Substitutions in an antibody Fv designed against a CHRD domain-containing protein

The target was a CHRD domain-containing protein from Rhodobacterales.

Target sequence: MPRLTRASATLLAFAATGLLSPAWAEQMMFHADLTGAAQVPPVDTAATGAADVTVDSDAMTVSWTVTYEGLSGDPVAAHFHGPASPEETAPPVIDISANLAQGSAEITPEQMQMIQDGQTYINIHTEANPDGEIRGQVMAAAQ

Starting Fv, numbered sequentially along each chain: VH: QVQLQESGPGLVKPSQTLSLTCSFSGFSFSEGVNGIGWIRQPSGKGLEWLAYIVQFDYIRYNPSLKSRLTISKDTSKNQVSLKITSVTAADTAVYFCARLDITDPAYWGQGTLVTVSS VL: DIQMTQSTSSLSASVGDRVTITCRASQRISRSLAWYQQKPGKAVKLLIYYTNRLQSGVPSRFSGSGSGTDYTLTISSLQQEDFATYFCQQGRNEHFTFGQGTKLEIK

The predicted pose of the binder on its target:
């Protein structure tokens, strides 16, 4: 947000253009579609999932909501992994296992940059698929 | 003051199991970002990754050596161990452990020489 | 596996020289490339990660660049303590591989 603190005084004019500016948002939103086909190598599963992810740059936190259906069994672990493109694998960098459906965690500047650069994926591990059953790249949501 | 120190047997006979221990201080395992990896360097040759482990038991091995490697941790002692079974002269090397910052070995031990000889 | 090639195994230079060491990957590596310094009797030191990020405590005369398959480490004004062996490393797909090293020697 521009320093709207002088707010009132600066009424309007916001100018179009520059909407873009290099104005930064305190919260940035991301989405991931989790599938077996996105695994490297692909996993044959009917399971699917989705994640909404928020990075708060002032609080230095990530928060998430994750839904899924059709897994081969209960999740045994879940993480953000990175840095990786959709065609790559990487180690876990944020553990979300204890609060998979909904939670938040503090993150480092390096972890934040990784998420913002689209270099992380969410991976859900099951007993039948210990390297992951469904995964999805965490990408900026269109605003 | 991140510090890591390798310890090993120095000399091992062919076909035996090589056991290495990495003792570290100045950090403990924490969620998400820190792990311990093992790297070796045969005399006059390049560095070769062997394995790594992180806090929540996520483990990766070098695929060409996977059948002979076991990595484990003892968080109460700040130690990580590596075992290599059925050693040959090709396993003669200096063995390093290192702390990973995310994915890269950022802090290394001094290394310990292991010689496989009858 | 992604092979990392450092085409120069040994390089001679003098204090004050600008030195460039190159590293080529057998396939694209998405800039996940690191550089290390190794001296006999000393711990290996991380210099550069993610192609161009300087590790804490590393002098600013070290810099990295590159993309795709071609990467470089540059020392802008060589110091006496910089004579060492330098390795590149990639970590794509958790299959970490190193270049074979470039030994930087005093001329």
């Amino acid at each position: 947000m521009p320093r709207l603190t002088r707010a009132s005084a600066t009424l309007l004019a916001f100018a179009a253009t520059g909407l873009l500016s290099p104005a930064w948002a305190e919260q940035m939103m991301f989405h991931a579609d989790l599938t077996g086909a996105a695994q490297v190598p692909p996993v044959d599963t009917a399971a699917t999932g989705a994640a909404d992810v928020t990075v708060d740059s002032d609080a230095m936190t990530v928060s998430w909501t994750v839904t899924y259906e059709g897994l081969s069994g209960d999740p045994v672990a879940a993480h953000f992994h990175g840095p990786a493109s959709p065609e790559e694998t990487a180690p876990p960098v944020i553990d979300i296992s204890a609060n998979l459906a909904q939670g938040s965690a503090e993150i480092t500047p390096e972890q934040m940059q990784m998420i913002q650069d689209g270099q992380t994926y969410i991976n859900i591990h099951t007993e039948a698929n210990p390297d992951g059953e469904i995964r999805g790249q965490v990408m900026a949501a269109a605003q | 003051q991140v510090q890591l120190q390798e310890s090993g047997p120095g000399l091992v006979k062919p076909s035996q199991t090589l056991s290495l221990t990495c003792s570290f201080s100045g950090f403990s395992f924490s969620e998400g970002v820190n792990g311990i990896g093992w790297i070796r360097q045969p005399s006059g040759k390049g560095l070769e990754w062997l394995a790594y482990i992180v806090q929540f038991d996520y483990i990766r091995y070098n695929p060409s050596l996977k059948s002979r490697l076991t990595i484990s941790k003892d968080t109460s002692k700040n130690q990580v161990s590596l075992k290599i079974t059925s050693v040959t002269a090709a396993d003669t090397a200096v063995y390093f452990c290192a702390r990973l910052d995310i994915t890269d070995p950022a802090y290394w031990g001094q290394g310990t020489l292991v010689t496989v000889s009858s | 596996d992604i092979q990392m090639t450092q085409s120069t195994s040994s390089l001679s230079a003098s204090v004050g020289d600008r030195v460039t060491i190159t590293c080529r990957a057998s396939q694209r590596i998405s800039r996940s490339l690191a550089w290390y310094q190794q001296k006999p009797g000393k711990a290996v030191k991380l210099l550069i990660y993610y192609t161009n990020r300087l590790q804490s405590g590393v002098p600013s005369r070290f810099s990295g660049s590159g993309s795709g398959t071609d990467y470089t480490l540059t020392i802008s004004s060589l110091q006496q303590e910089d004579f060492a062996t330098y390795f590149c490393q990639q970590g794509r797909n958790e299959h970490f591989t190193f270049g074979q090293g470039t030994k930087l020697e005093i001329k």

All structures and effects on binding are computed estimates, presumably reasonable but never measured.

1. Following heavy-chain T103R + light-chain R53K + light-chain N93G, predicted affinity increased over the starting design. The pose shifted, and light-chain G93 formed a backbone-to-backbone hydrogen bond with target P83, replacing the asparagine's contacts with target E88 and T89. Heavy-chain R103 reached beyond target P91 to P83 and V93, while light-chain K53 lay along target P109, E110 and Q113. Heavy-chain R60 lost its salt bridge to target D131, and heavy-chain D104 came close to target E110. No substitution could be credited alone, and all three were carried forward as the current lead.

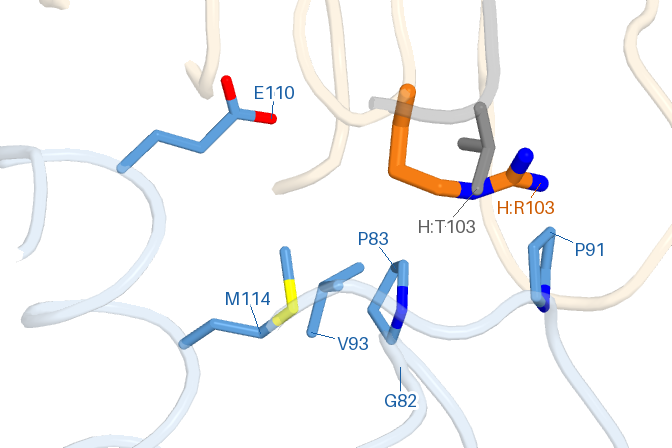
Heavy-chain T103R is shown with the old side chain gray, the new one orange, and target residues, including P83, P91 and V93, blue. Here and below, any dashes link polar atoms that lie close in one sampled model; the discussion ignores those that don't recur across predictions.

2. With heavy-chain I102V + D104S, predicted binding improved. Valine kept the isoleucine's contacts with target V93, E110 and Q111. The aspartate had held a negative charge beside target E110, which the neutral serine only grazed. Relief of that repulsion was a plausible explanation, although the substitutions were not tested separately. Both entered the current lead.

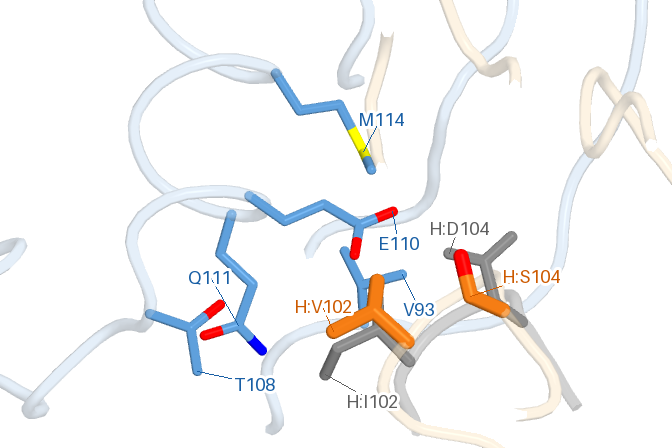
Heavy-chain I102V + D104S is shown with target V93, E110, Q111 and M114.

3. The result for heavy-chain Y52D + light-chain Y49N was that modelled binding deteriorated sharply. Heavy-chain D52 lost the tyrosine's marginal contact with target P91. Light-chain N49 added a hydrogen bond to target E110, but the bond between light-chain G93 and target P83 disappeared, which may have mattered more. Neither substitution was kept.

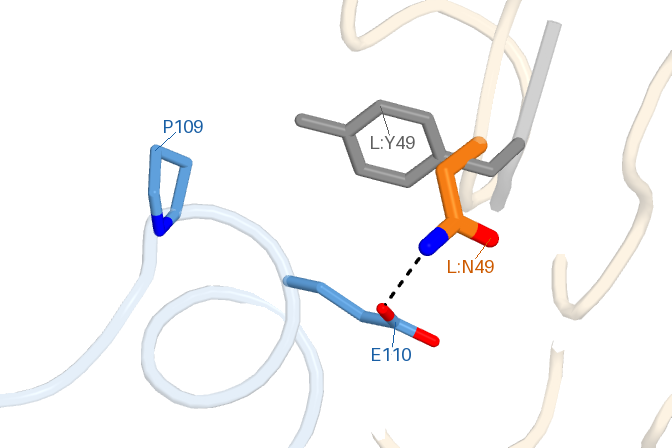
Light-chain Y49N is shown with target P109 and E110.

4. Following light-chain G93A, predicted affinity fell far below that of the current lead, which was retained. The alanine, in CDR-L3, lost the backbone hydrogen bond to target P83, and neighbouring light-chain R92 engaged that proline instead. Even a methyl group appeared incompatible with the close approach or backbone conformation that glycine allowed.

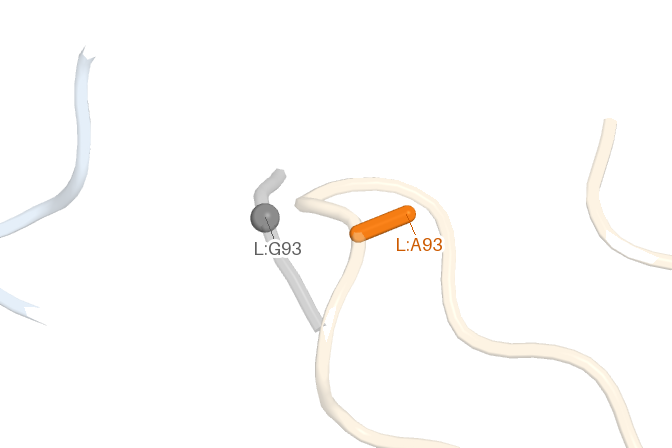
Light-chain G93A is shown with the old binder superposed on the new pose and no target residue near enough to draw.

5. With light-chain K53N, computed binding improved. In CDR-L2, the lysine had rested against target P109, E110 and Q113, whereas the asparagine hydrogen-bonded to Q113. A short, well-placed amide apparently suited this helix better than the broader contact of a flexible, charged side chain. The substitution joined the current lead.

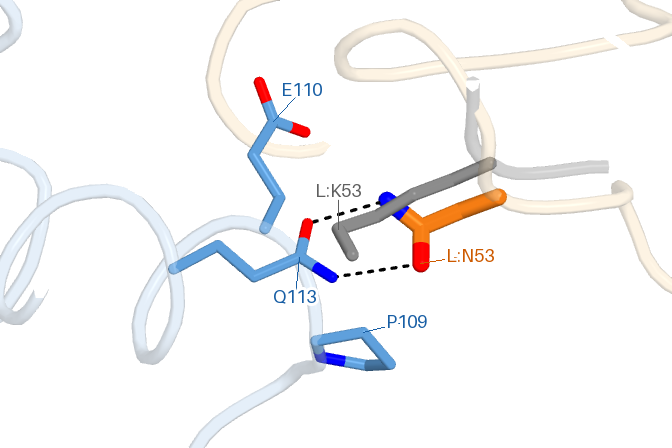
Light-chain K53N is shown with target P109, E110 and Q113.

6. For light-chain S32V + G93M, the outcome was a large loss of predicted binding. Valine met target P83 more fully than serine had, but methionine gave up the backbone bond to that residue and only brushed target E88. Light-chain S30 also lost its hydrogen bond to target Q119. Added nonpolar contact seemingly could not replace these bonds, and the design was set aside.

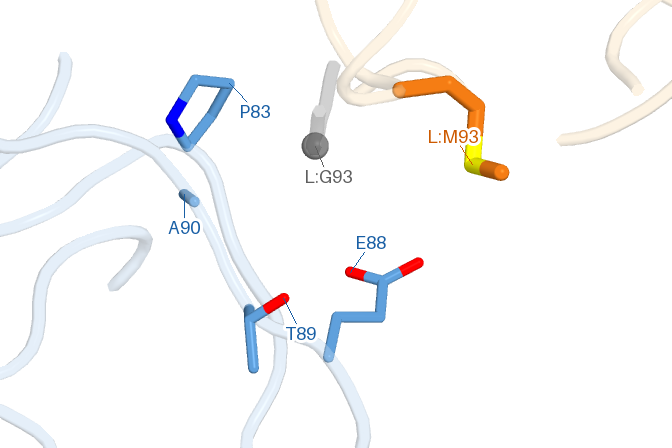
Light-chain G93M is shown with target P83, E88, T89 and A90.

7. Following heavy-chain Q55N + light-chain R31S + light-chain E94H, expected affinity decreased. The asparagine contacted target P92, and the histidine added a hydrogen bond to the backbone of target T89. However, the serine abolished the salt bridge to target D117, and heavy-chain Y58 lost its bond to target A90. These losses may have outweighed the gains, and the current lead stood.

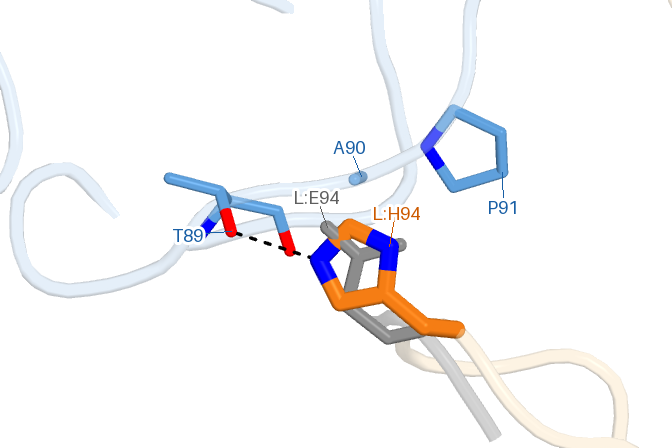
Light-chain E94H is shown with target T89, A90 and P91.

8. With heavy-chain V33W + heavy-chain Y58W + light-chain G93Y, predicted binding worsened greatly. Heavy-chain W33 left the valine's site on target P92, V93 and I94. Heavy-chain W58 stayed against target P91 and P92 but lacked the tyrosine's hydrogen bond to A90, and light-chain Y93 lost the bond to target P83. Each enlargement cost an interaction, so none could be blamed alone, and none was kept.

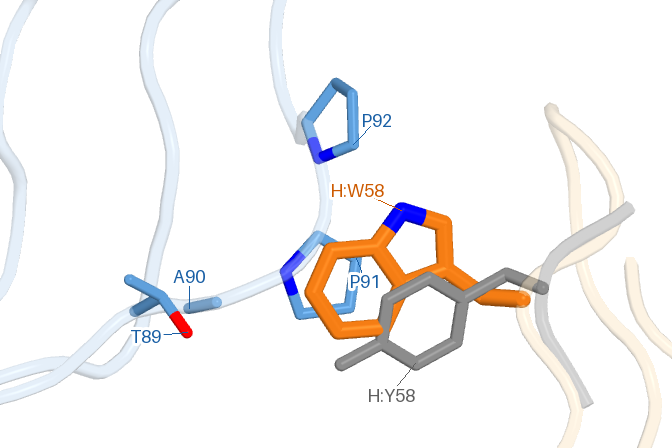
Heavy-chain Y58W is shown with target A90, P91 and P92, with the old binder superposed on the new pose.

9. The result for light-chain G93W was a steep deterioration in modelled binding. Tryptophan exchanged the bond to target P83 for glancing contacts with target V40 and T89. Hydrogen bonds from heavy-chain Y58 to target A90 and from light-chain S30 to target Q119 also disappeared, suggesting that bulk here unsettled both chains. Glycine was retained.

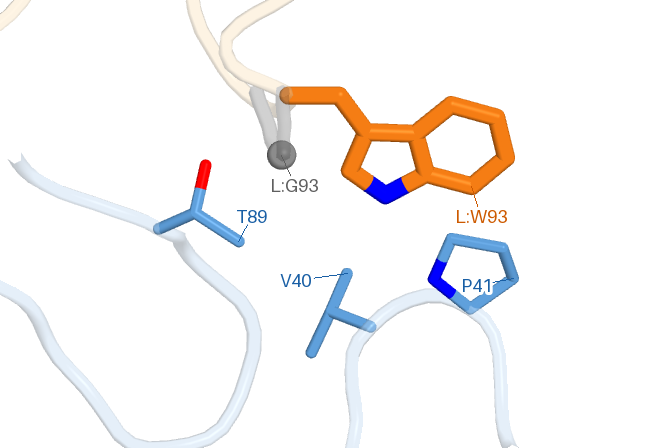
Light-chain G93W is shown with target V40, P41 and T89, with the old binder superposed on the new pose.

10. Following heavy-chain G35I + heavy-chain Q55N + light-chain N53K, predicted affinity decreased sharply. The isoleucine just reached target P92, and heavy-chain N55 lost a faint contact with target D95. Restoring the lysine removed the hydrogen bond to target Q113, which probably contributed, given design 5. The contacts did not clearly explain the size of the decline. The current lead was unchanged.

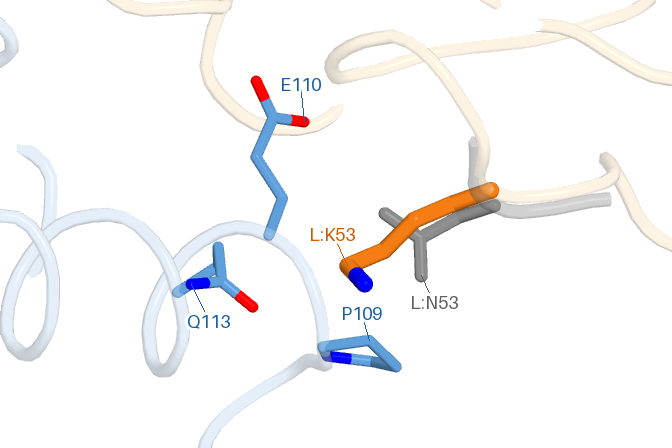
Light-chain N53K is shown with target P109, E110 and Q113.

11. With heavy-chain V33F + light-chain Y50Q, computed binding worsened. Phenylalanine kept contact with target V93 and I94 but traded P92 for D95. Light-chain Y50 had covered target E110, Q113 and M114 and hydrogen-bonded to D117, whereas glutamine reached only E110. Light-chain N53 also lost its bond to target Q113. Poorer coverage of the helix was a likely cause, and neither substitution was adopted.

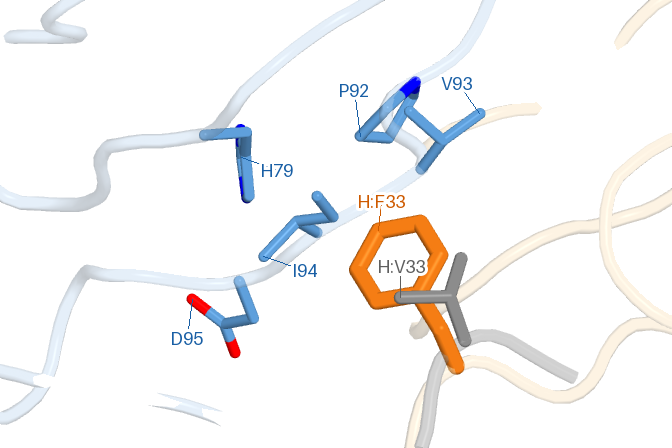
Heavy-chain V33F is shown with target P92, V93, I94 and D95.

12. For heavy-chain R103T + light-chain G93N, the outcome was weaker predicted binding. Both restored starting residues. Threonine kept contact with target P83 and hydrogen-bonded to E110 but no longer reached P91, while asparagine lost the backbone bond to target P83. The latter change echoed the other glycine replacements, although its share was not isolated. Neither reversion was kept.

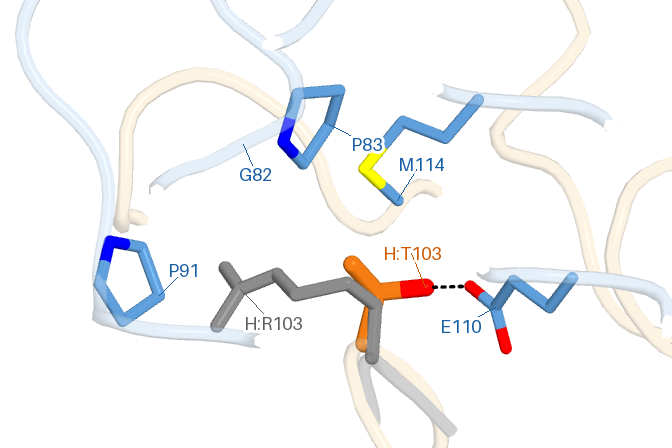
Heavy-chain R103T is shown with target P83, P91 and E110.

13. Following light-chain N53K + R92S, expected affinity dropped far below that of the current lead, which was retained. The replaced asparagine had hydrogen-bonded to target Q113, and the arginine had formed a salt bridge with target E88. Removing both may have left the Fv poorly anchored, but its modelled placement was too uncertain for new contacts to be assigned.

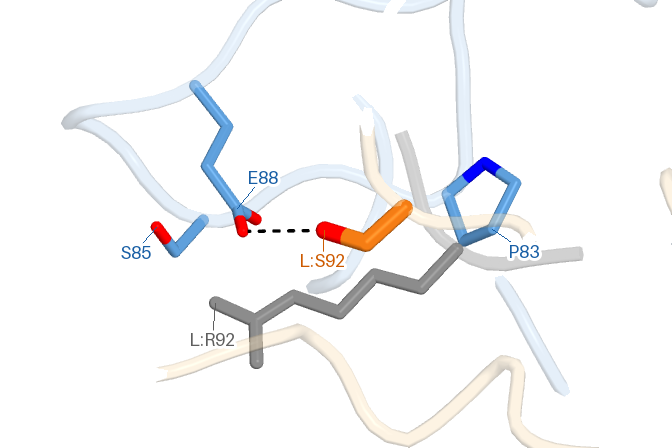
Light-chain R92S is shown with target P83, S85 and E88.

14. With heavy-chain S104Y, predicted binding worsened. Tyrosine lay against target E110, which serine had scarcely reached, so the contacts alone did not explain the decline. Together with the earlier aspartate, the result suggested that this CDR-H3 position favored a small, neutral residue. Serine was retained.

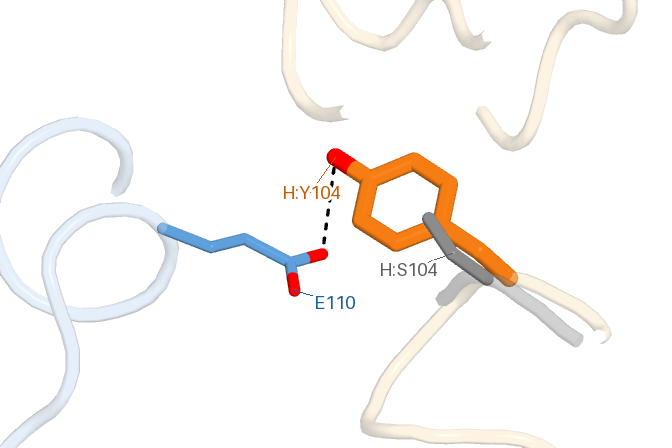
Heavy-chain S104Y is shown with target E110.

15. The result for heavy-chain Q55L + V102S + R103T was that modelled binding deteriorated. Leucine, like glutamine, only skimmed target D95. Serine lost the valine's contacts with target V93 and Q111, and threonine again exchanged target P91 for a hydrogen bond to E110. Reduced packing by CDR-H3 was a plausible cause, and the design was not carried forward.

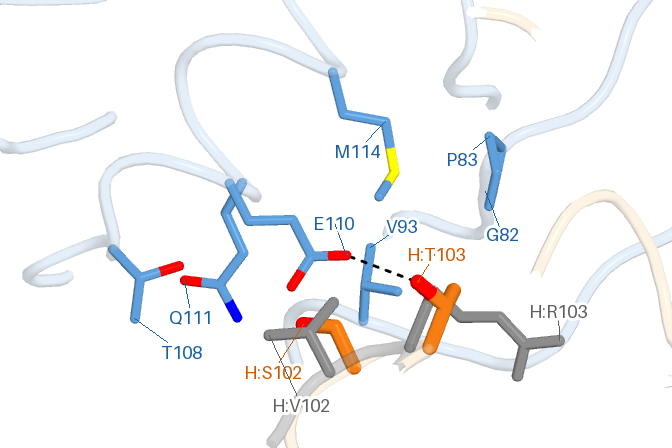
Heavy-chain V102S + R103T is shown with target P83, V93, E110 and Q111.

16. Following light-chain S32R, predicted affinity decreased greatly. The serine had made only slight contact with target P83. Arginine pressed against that proline, formed a salt bridge with target E88 and hydrogen-bonded to target Q119, but did so in a different pose. The long side chain probably did not fit the previous arrangement, however attractive its new contacts looked. The current lead stood.

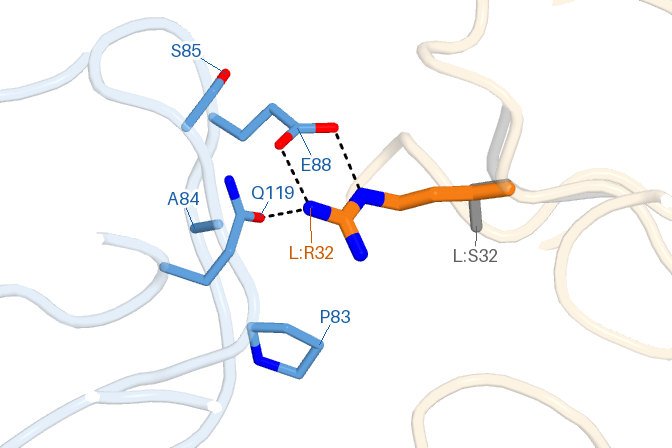
Light-chain S32R is shown with target P83, E88 and Q119, with the old binder superposed on the new pose.

17. With heavy-chain Y58N + light-chain G93S, computed binding worsened severely. Neither new residue held a stable contact with the target. The tyrosine's bond to target A90 and packing against P91 and P92 were lost, as was the glycine's bond to target P83. Light-chain E94 also released target T89 and A90, suggesting a general loosening along this loop. Neither substitution was kept.

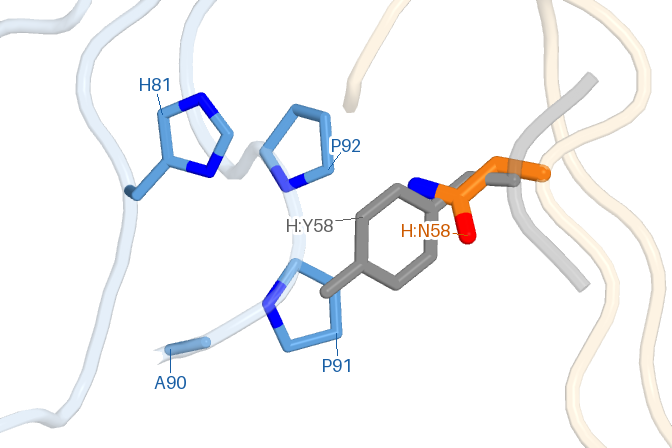
Heavy-chain Y58N is shown with target H81, A90, P91 and P92.

The best design overall was design 5, which carried heavy-chain I102V + T103R + D104S and light-chain R53N + N93G. It was predicted to bind far better than the starting Fv, and its interface was modelled with confidence.

Final Fv: VH: QVQLQESGPGLVKPSQTLSLTCSFSGFSFSEGVNGIGWIRQPSGKGLEWLAYIVQFDYIRYNPSLKSRLTISKDTSKNQVSLKITSVTAADTAVYFCARLDVRSPAYWGQGTLVTVSS VL: DIQMTQSTSSLSASVGDRVTITCRASQRISRSLAWYQQKPGKAVKLLIYYTNNLQSGVPSRFSGSGSGTDYTLTISSLQQEDFATYFCQQGRGEHFTFGQGTKLEIK

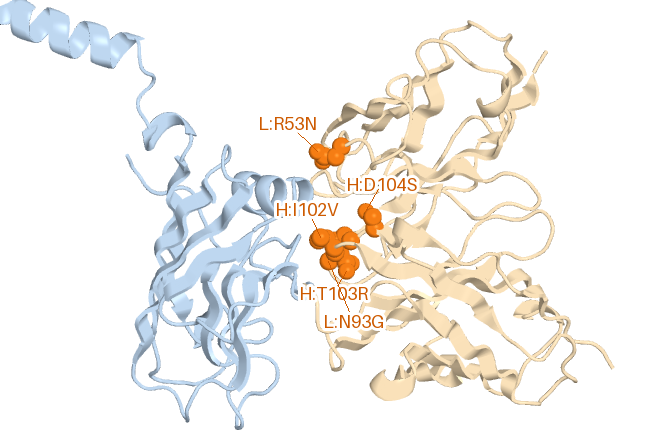
The whole final complex is shown with the target pale blue, the binder pale orange, and side chains that differ from the start as orange spheres.

Along the target stretch from P83 to I94, the predictions most clearly favored glycine at light-chain 93, the only residue tried there that bonded to the backbone of target P83. Beside it, positively charged light-chain R92 paired with target E88, and polar light-chain E94 hydrogen-bonded to target T89. The proline-rich, nonpolar surface was met by tyrosine at heavy-chain 58, compact valines at heavy-chain 33 and 102, and a long arginine at heavy-chain 103. Apart from the glycine, these preferences were inferred from combined substitutions and were less certain.

Along the target helix, the predictions favored a short amide at light-chain 53 for target Q113 and a small, neutral residue at heavy-chain 104 beside target E110. Combined substitutions also pointed to tyrosines at light-chain 49 and 50, and to arginine at light-chain 31 for target D117. The predictions disfavored every side chain tried at light-chain 93, arginine at light-chain 32, and a bulky ring or, probably, a negative charge at heavy-chain 104. New contacts generally failed to compensate when the backbone bond to target P83 was lost.